# A minibinder against 2-nitropropane dioxygenase

The target was 2-nitropropane dioxygenase (nitronate monooxygenase) from Bacteria candidate phyla, possibly a single domain of it.

Target sequence: MTPVDRLNELLEAERAGVETLSRLFPEARTPEMRKLFEQVRDDEAWSCAGLARSVKTLGAVMSEKKGDFAGKVMAEPTLAARLKLLNRGQMWVVKRLDALLGETLPQSVSEFLAVMKARHLANIAACDKLAESLR

Starting binder: VSDEQVEALLRELDEILGEPIDSLDPSSRRQFLIFARYLARDPRFQGPSQEPLRRAALEAMVAHHRAAR

Predicted starting complex, target first:
Amino acid sequence: MTPVDRLNELLEAERAGVETLSRLFPEARTPEMRKLFEQVRDDEAWSCAGLARSVKTLGAVMSEKKGDFAGKVMAEPTLAARLKLLNRGQMWVVKRLDALLGETLPQSVSEFLAVMKARHLANIAACDKLAESLR
Amino acid sequence: VSDEQVEALLRELDEILGEPIDSLDPSSRRQFLIFARYLARDPRFQGPSQEPLRRAALEAMVAHHRAAR
């Protein structure tokens, strides 16, 4: 896969992530849960914007597609199970970010991707803590 | 965010890793620095009450680094 193909694959996944968090919002029963879900959704949207910008910086056309991950998450029977599946998806993104960070890319793209990875790892830790507290 | 806050997080990462981050390859060093700077700015990880979450995030970064090697 080319770097553009990898960036577009991530863009499609992050769009699905935004939808997933939007569908999880009604399940946020406490102020702490609402703040966490809002933060994750905002980071996913921030990632969409940065990925689209990165594709454009490489002189390519961004995908118009969105992945189907939200339906898979919402099919899990409990909020804890939904968060665990969400985190498997977030780790999938982190692994793809590692592959891209091994490529030669414009500095602005590499810097964005490194911050995107940091945000995902932080969000994974927070979602894991919440999921454990729900068991 | 201050340089002192970032340095404190980097020292904690050194402790978890079991060796200095400065001894790692340049790419890994850069990624640890970016992560520490991000955590220092994110309000979710600020203050004594957030220490368990902050520690969990630092440990996750180290675990990810080890798994990727």

Every structure and outcome here came from computational prediction, and none was measured experimentally.

## Helix 2 and the adjoining loop

The first mutant, Y38S with R44Q, was predicted to destabilize the complex severely. The binder's Y38 had rested against the target's A118, R119 and A122, while R44 hydrogen-bonded to the target's N123. No reliable pose emerged, perhaps because the shorter side chains gave up both footholds.

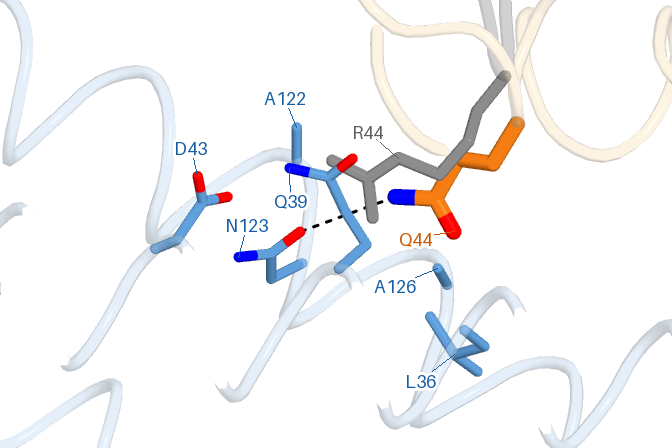
Binder edit R44Q near target Q39 and N123, with the old side chain gray, the new one orange and target residues blue. The close-ups each come from a single predicted structure, whose polar contacts are dashed; the text counts only contacts that most of the models share.

L39I with A57M was predicted to diminish binding sharply. The original residues only grazed the target's A122 and A125, respectively. Methionine may have been too bulky, but the mutant's placement was too uncertain to tell.

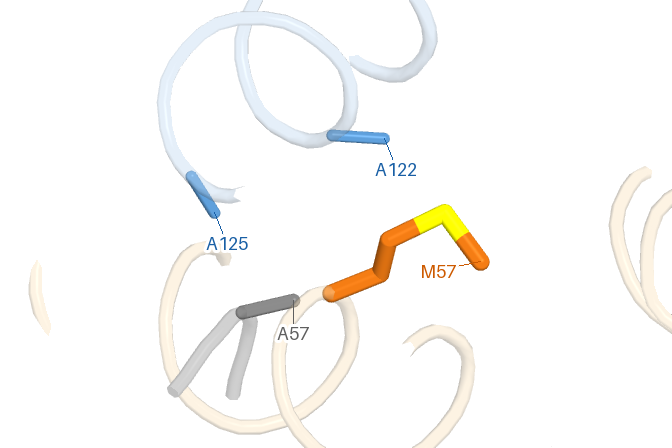
Binder edit A57M beside target A122 and A125.

Y38H, F45L and P52V together were predicted to be very damaging. H38 and L45 both lost the target's A122, which their predecessors had covered, while V52, like the proline, just brushed the target's K129. Uncovering that small hydrophobic patch was a plausible cost.

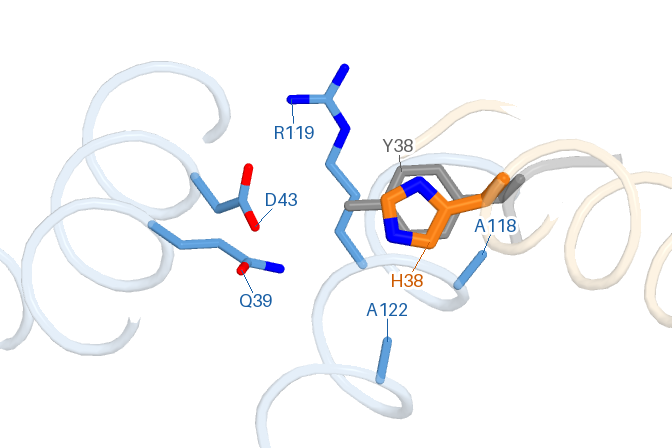
Binder edit Y38H with target A118, R119 and A122.

Combining I34Q, Y38F and H64A was predicted to destabilize the complex greatly. I34 had covered the target's A114 and V115, and H64 had hydrogen-bonded to the target's D98. With no dependable pose, the edits could not be told apart.

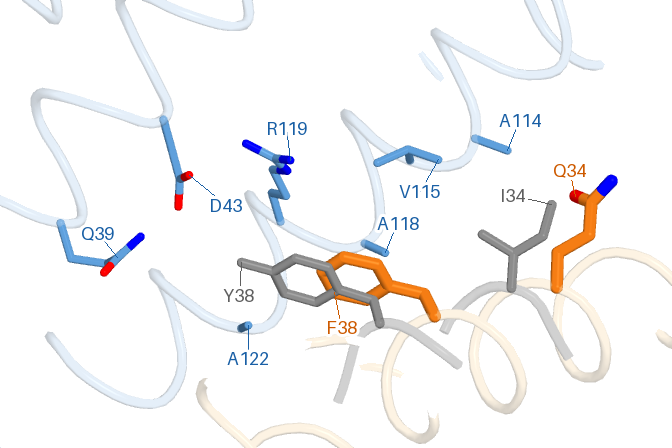
Binder edits Y38F and I34Q along target A114, V115, A118, R119 and A122.

## Helix 3 from end to end

I21V, Y38F and H64N were predicted to boost binding, and all three entered the baseline. F38 kept the tyrosine's contacts, suggesting the hydroxyl was dispensable. N64 gave up the target's V94 but retained L121 and the hydrogen bond to D98, and the binder's M61 gained the target's K117. V21 stayed outside the interface. No edit could be credited alone.

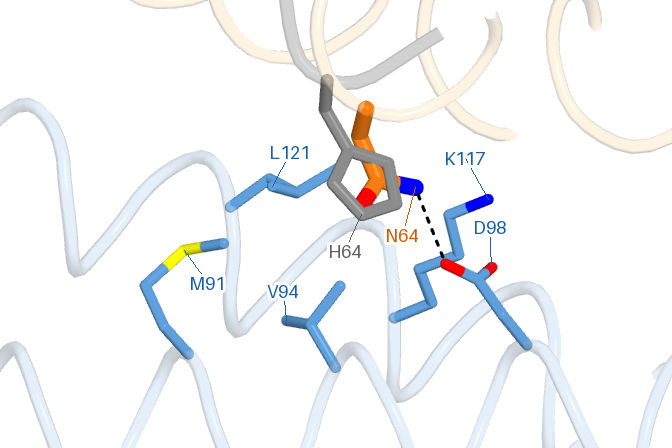
Binder edit H64N among target V94, D98 and L121.

A60M with N64L was predicted to be highly damaging, and gave no trustworthy pose. Leucine could not reproduce the asparagine's hydrogen bond to the target's D98, and both edits added hydrophobic bulk near the target's L121, where it may have fitted poorly.

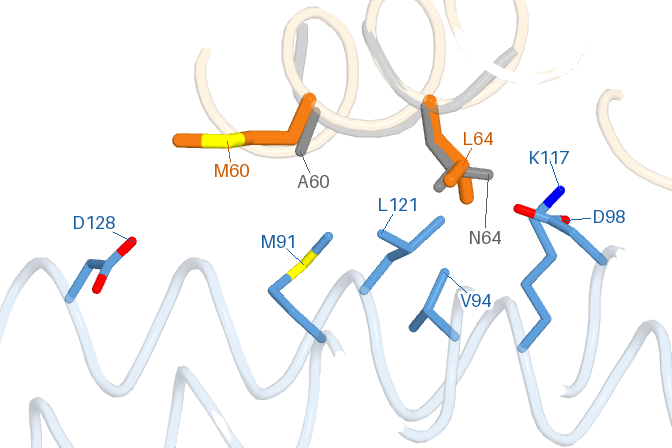
Binder edits N64L and A60M, overlaid on the earlier design's pose, near target D98 and L121.

The mutant carrying Q50Y, L53D and A68Y was predicted to diminish binding substantially. L53 had lain across the target's A125, A126 and K129, whereas aspartate kept only a salt bridge to the lysine, probably a poor trade for nonpolar contact. Y50 made no lasting contact, and Y68 still met the target's D98.

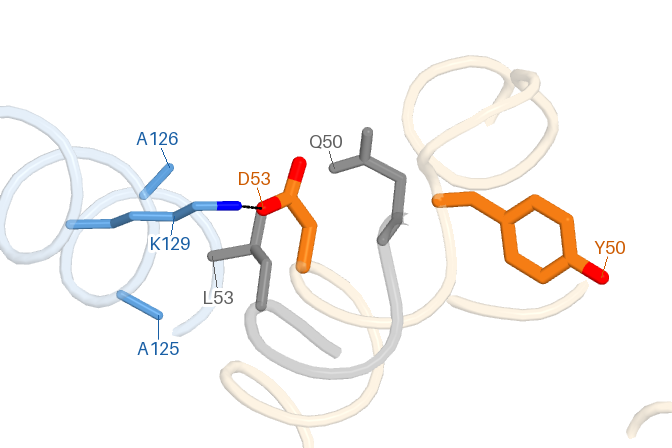
Binder edits L53D and Q50Y near target A125, A126 and K129.

I34Y with N64E was predicted to destabilize the complex strongly. Y34 kept the isoleucine's partners and added the target's E111. E64 formed a salt bridge with the target's K95, but put a negative charge beside D98 where a hydrogen bond had been. Repulsion may have outweighed the new contacts.

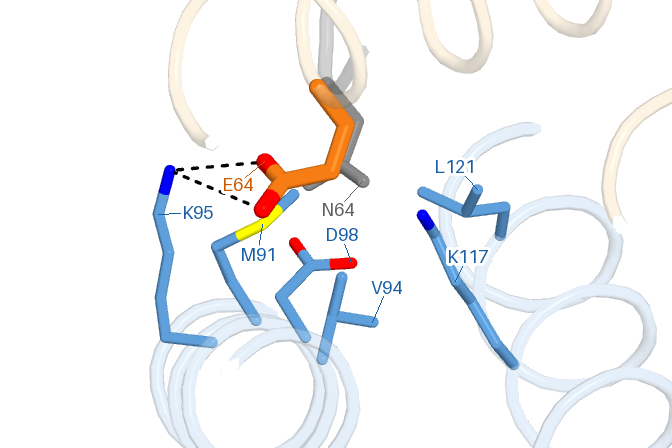
Binder edit N64E near target K95 and D98.

## The loop and its flanking helices

I34N, F38L and R44A were jointly predicted to be severely damaging. They trimmed side chains that had covered the target's A114, V115 and A118 and removed the arginine that hydrogen-bonded to its N123. The mutant could not be placed reliably.

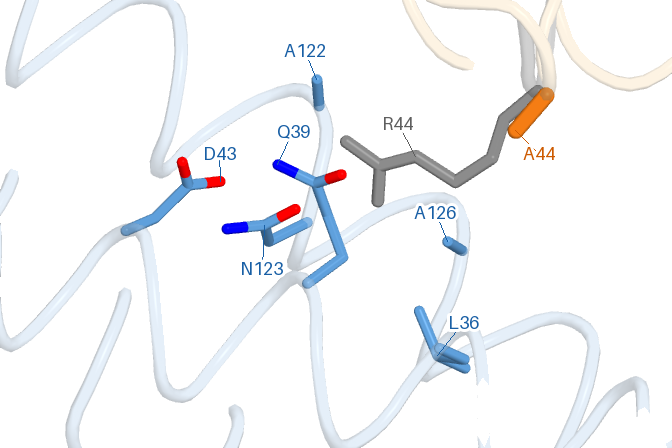
Binder edit R44A, overlaid on the earlier design's pose, near target Q39 and N123.

L39M with F45V was predicted to diminish binding greatly. M39 skimmed the target's A122 as leucine had, but V45 lost the phenylalanine's hold on it, and the binder's A68 left the target's D98. Valine, like leucine earlier, seemed to lack the reach needed at 45.

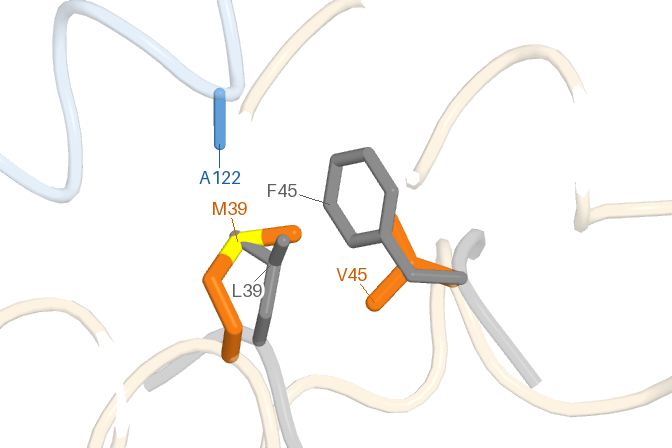
Binder edits F45V and L39M around target A122.

For F38Y, R44T and L53I, the prediction was a much less stable complex. The restored tyrosine kept the same partners. T44 hydrogen-bonded to the target's Q39 instead of N123, I53 lost the target's A125, and the binder's M61 and A68 shed contacts too. Even conservative branching at 53 may have disturbed how helix 3 sat.

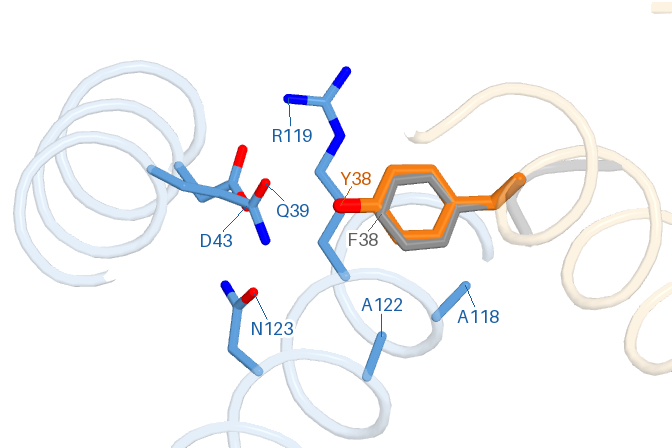
Binder edit F38Y with target A118, R119 and A122.

L53F with A57S was predicted to diminish binding, though less drastically. Of the leucine's target partners, phenylalanine retained only A126, while S57 lay against the target's A122. The rigid ring apparently suited this shallow surface less well.

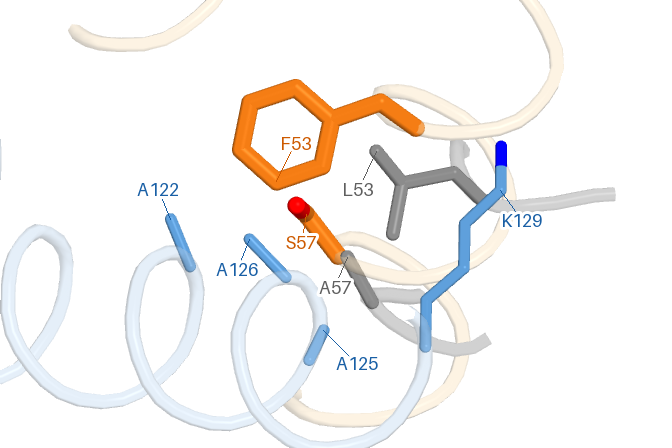
Binder edits L53F and A57S with target A122, A125, A126 and K129.

D42L with L53E was predicted to be very damaging, and no credible pose was found. D42 had made no stable contact, so suspicion fell on again putting a charge against the target's A125 and A126.

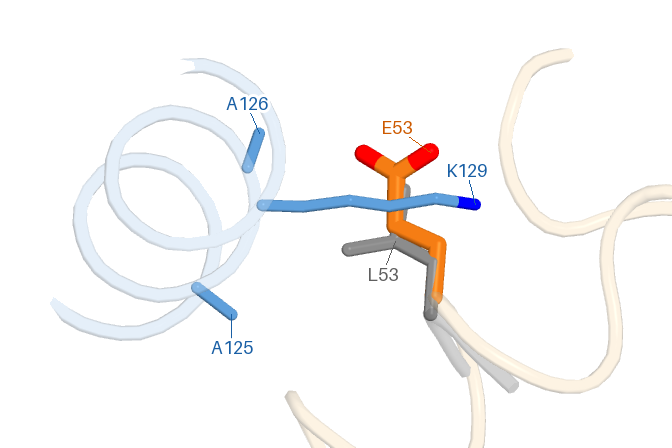
Binder edit L53E near target A125, A126 and K129.

Together, E15A, F38M and R44E were predicted to destabilize the complex markedly. Position 15 remained away from the target, and M38 lost the target's A122. E44 abandoned the target's Q39 and N123 for a salt bridge with its K35, which did not appear to compensate.

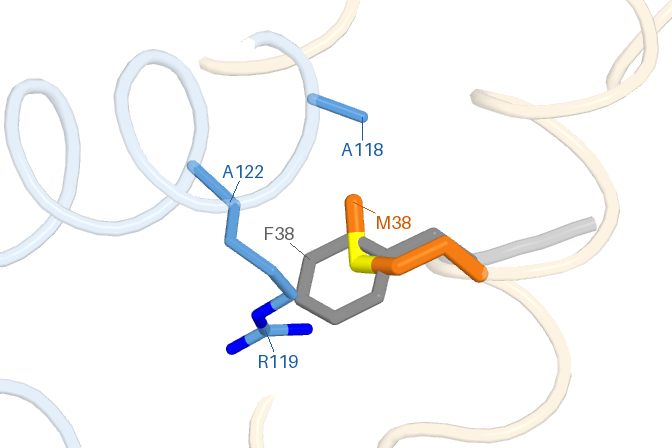
Binder edit F38M with target A118, R119 and A122.

## Around the target's L121 and D128

F45M with A60R was predicted to stabilize the complex, and both edits joined the baseline. Long, flexible M45 preserved the contact with the target's A122. A60 had scarcely reached the target's L121, whereas arginine lay along its I124 and formed a salt bridge with D128. That added a charge pair without sacrificing nonpolar contact, though neither edit was tested alone.

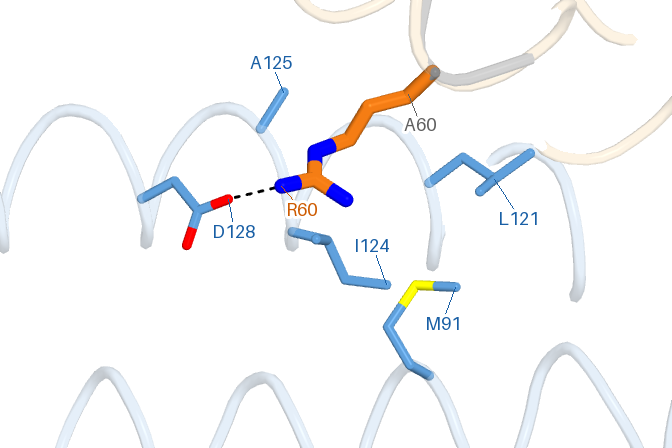
Binder edit A60R with target L121, I124 and D128.

R41S with N64A was predicted to be advantageous, and this mutant became the baseline. Position 41 had no lasting target contact before or after. A64 exchanged the hydrogen bond to the target's D98 for contact with L121, and the binder's R30 reached the target's E111. The hydrogen bond thus looked dispensable. With F38 and A64 now both accommodated, I34Q became the likeliest culprit in the fourth mutant, although the background differed.

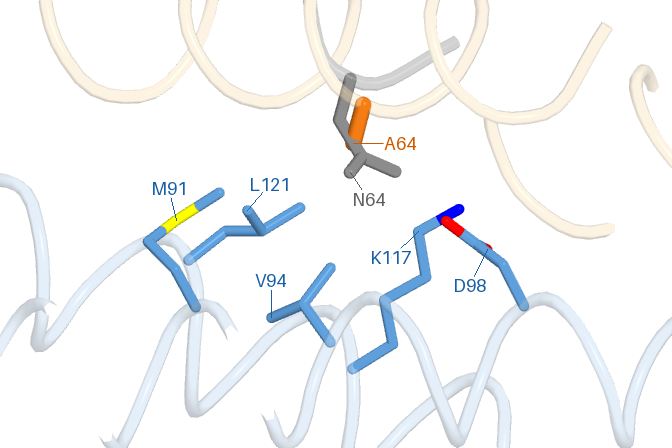
Binder edit N64A near target D98 and L121.

F38W with A64I was predicted to diminish binding steeply. W38 reached only the target's A118 and R119, as F38 now did. I64 added the target's M91 and V94, but the binder's R60 lost the target's A125 and A68 lost D98. The branched side chain may have nudged helix 3 out of place.

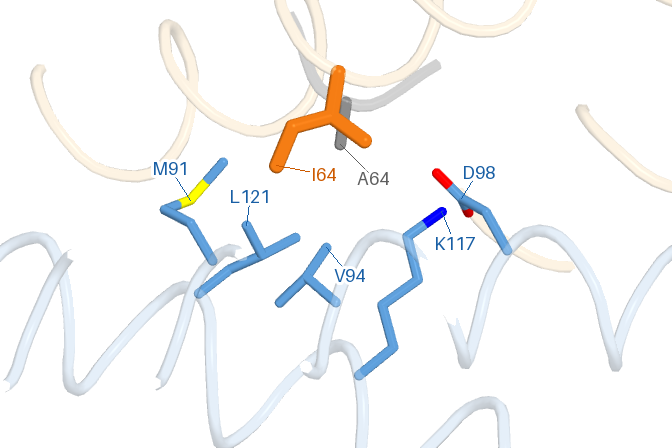
Binder edit A64I among target M91, V94 and L121.

## The aromatic face of helix 2

F38L with R60G was predicted to be tolerated, with essentially no change, so the baseline stayed. L38 kept the target's A118 and R119. G60 forfeited the target's I124, A125 and the D128 salt bridge, and the binder's R30 lost the target's E111. The contacts did not explain why this cost so little, but neither the ring nor the arginine appeared essential here.

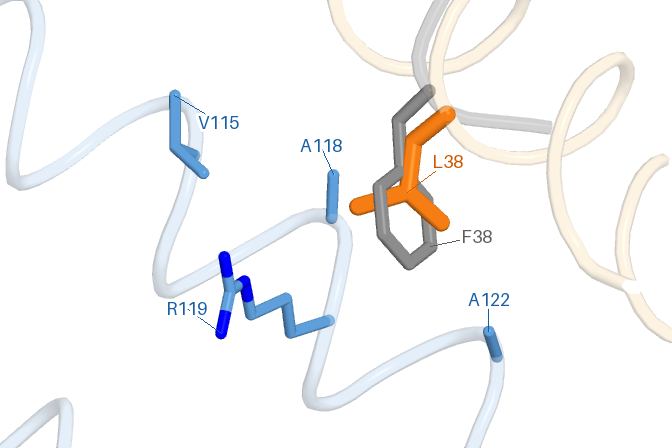
Binder edit F38L with target A118 and R119.

F35Q with D42N was predicted to destabilize the complex. F35 had spanned the target's A118 and L121, and glutamine kept only A118. N42 lost a faint contact with the target's A122, and the binder's R44 lost its hydrogen bond to the target's N123. A polar amide was probably a poor substitute for the ring over leucine.

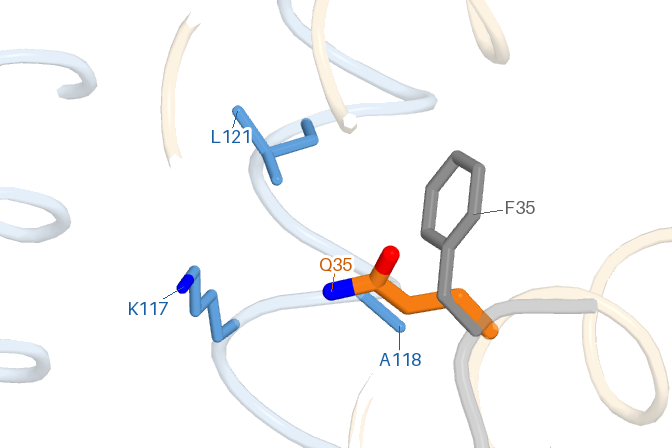
Binder edit F35Q with target K117, A118 and L121.

## What this target wants

The best design was the baseline reached with R41S and N64A. It carried I21V, Y38F, R41S, F45M, A60R and H64A relative to the start, and was predicted to bind far better, with a confidently modelled interface.

Final binder: VSDEQVEALLRELDEILGEPVDSLDPSSRRQFLIFARFLASDPRMQGPSQEPLRRAALERMVAAHRAAR

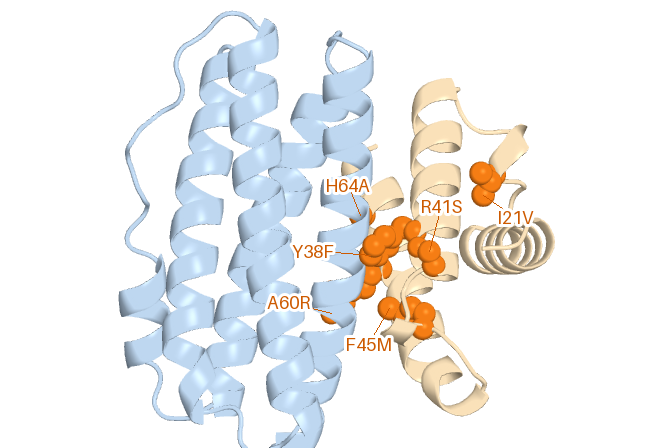
The final complex, with the target pale blue, the binder pale orange and side chains that differ from the start as orange spheres.

The predictions favored well-fitted hydrophobic cover along the target helix from A114 to A126. On the binder, that meant isoleucine at 34 over the target's A114 and V115, and phenylalanine at 35 over A118 and L121. Position 38 took phenylalanine or, in one background, leucine. Position 45 called for methionine or phenylalanine to reach the target's A122, and 53 for leucine over A125 and A126. M61 and a small A64 completed the cover of the target's L121.

Around this strip, the predictions favored keeping the binder's R44 for the target's N123. In the final model Q31 also hydrogen-bonded to the target's K117, and R30 and R60 paired with its E111 and D128, though R60 appeared optional.

They disfavored polar residues at binder positions 34 and 35, shorter aliphatic side chains at 45, acids at 53, and leucine, isoleucine or glutamate at 64. New salt bridges did not rescue mutants that gave up established contacts. Because every mutant combined edits, each of these preferences remained an inference.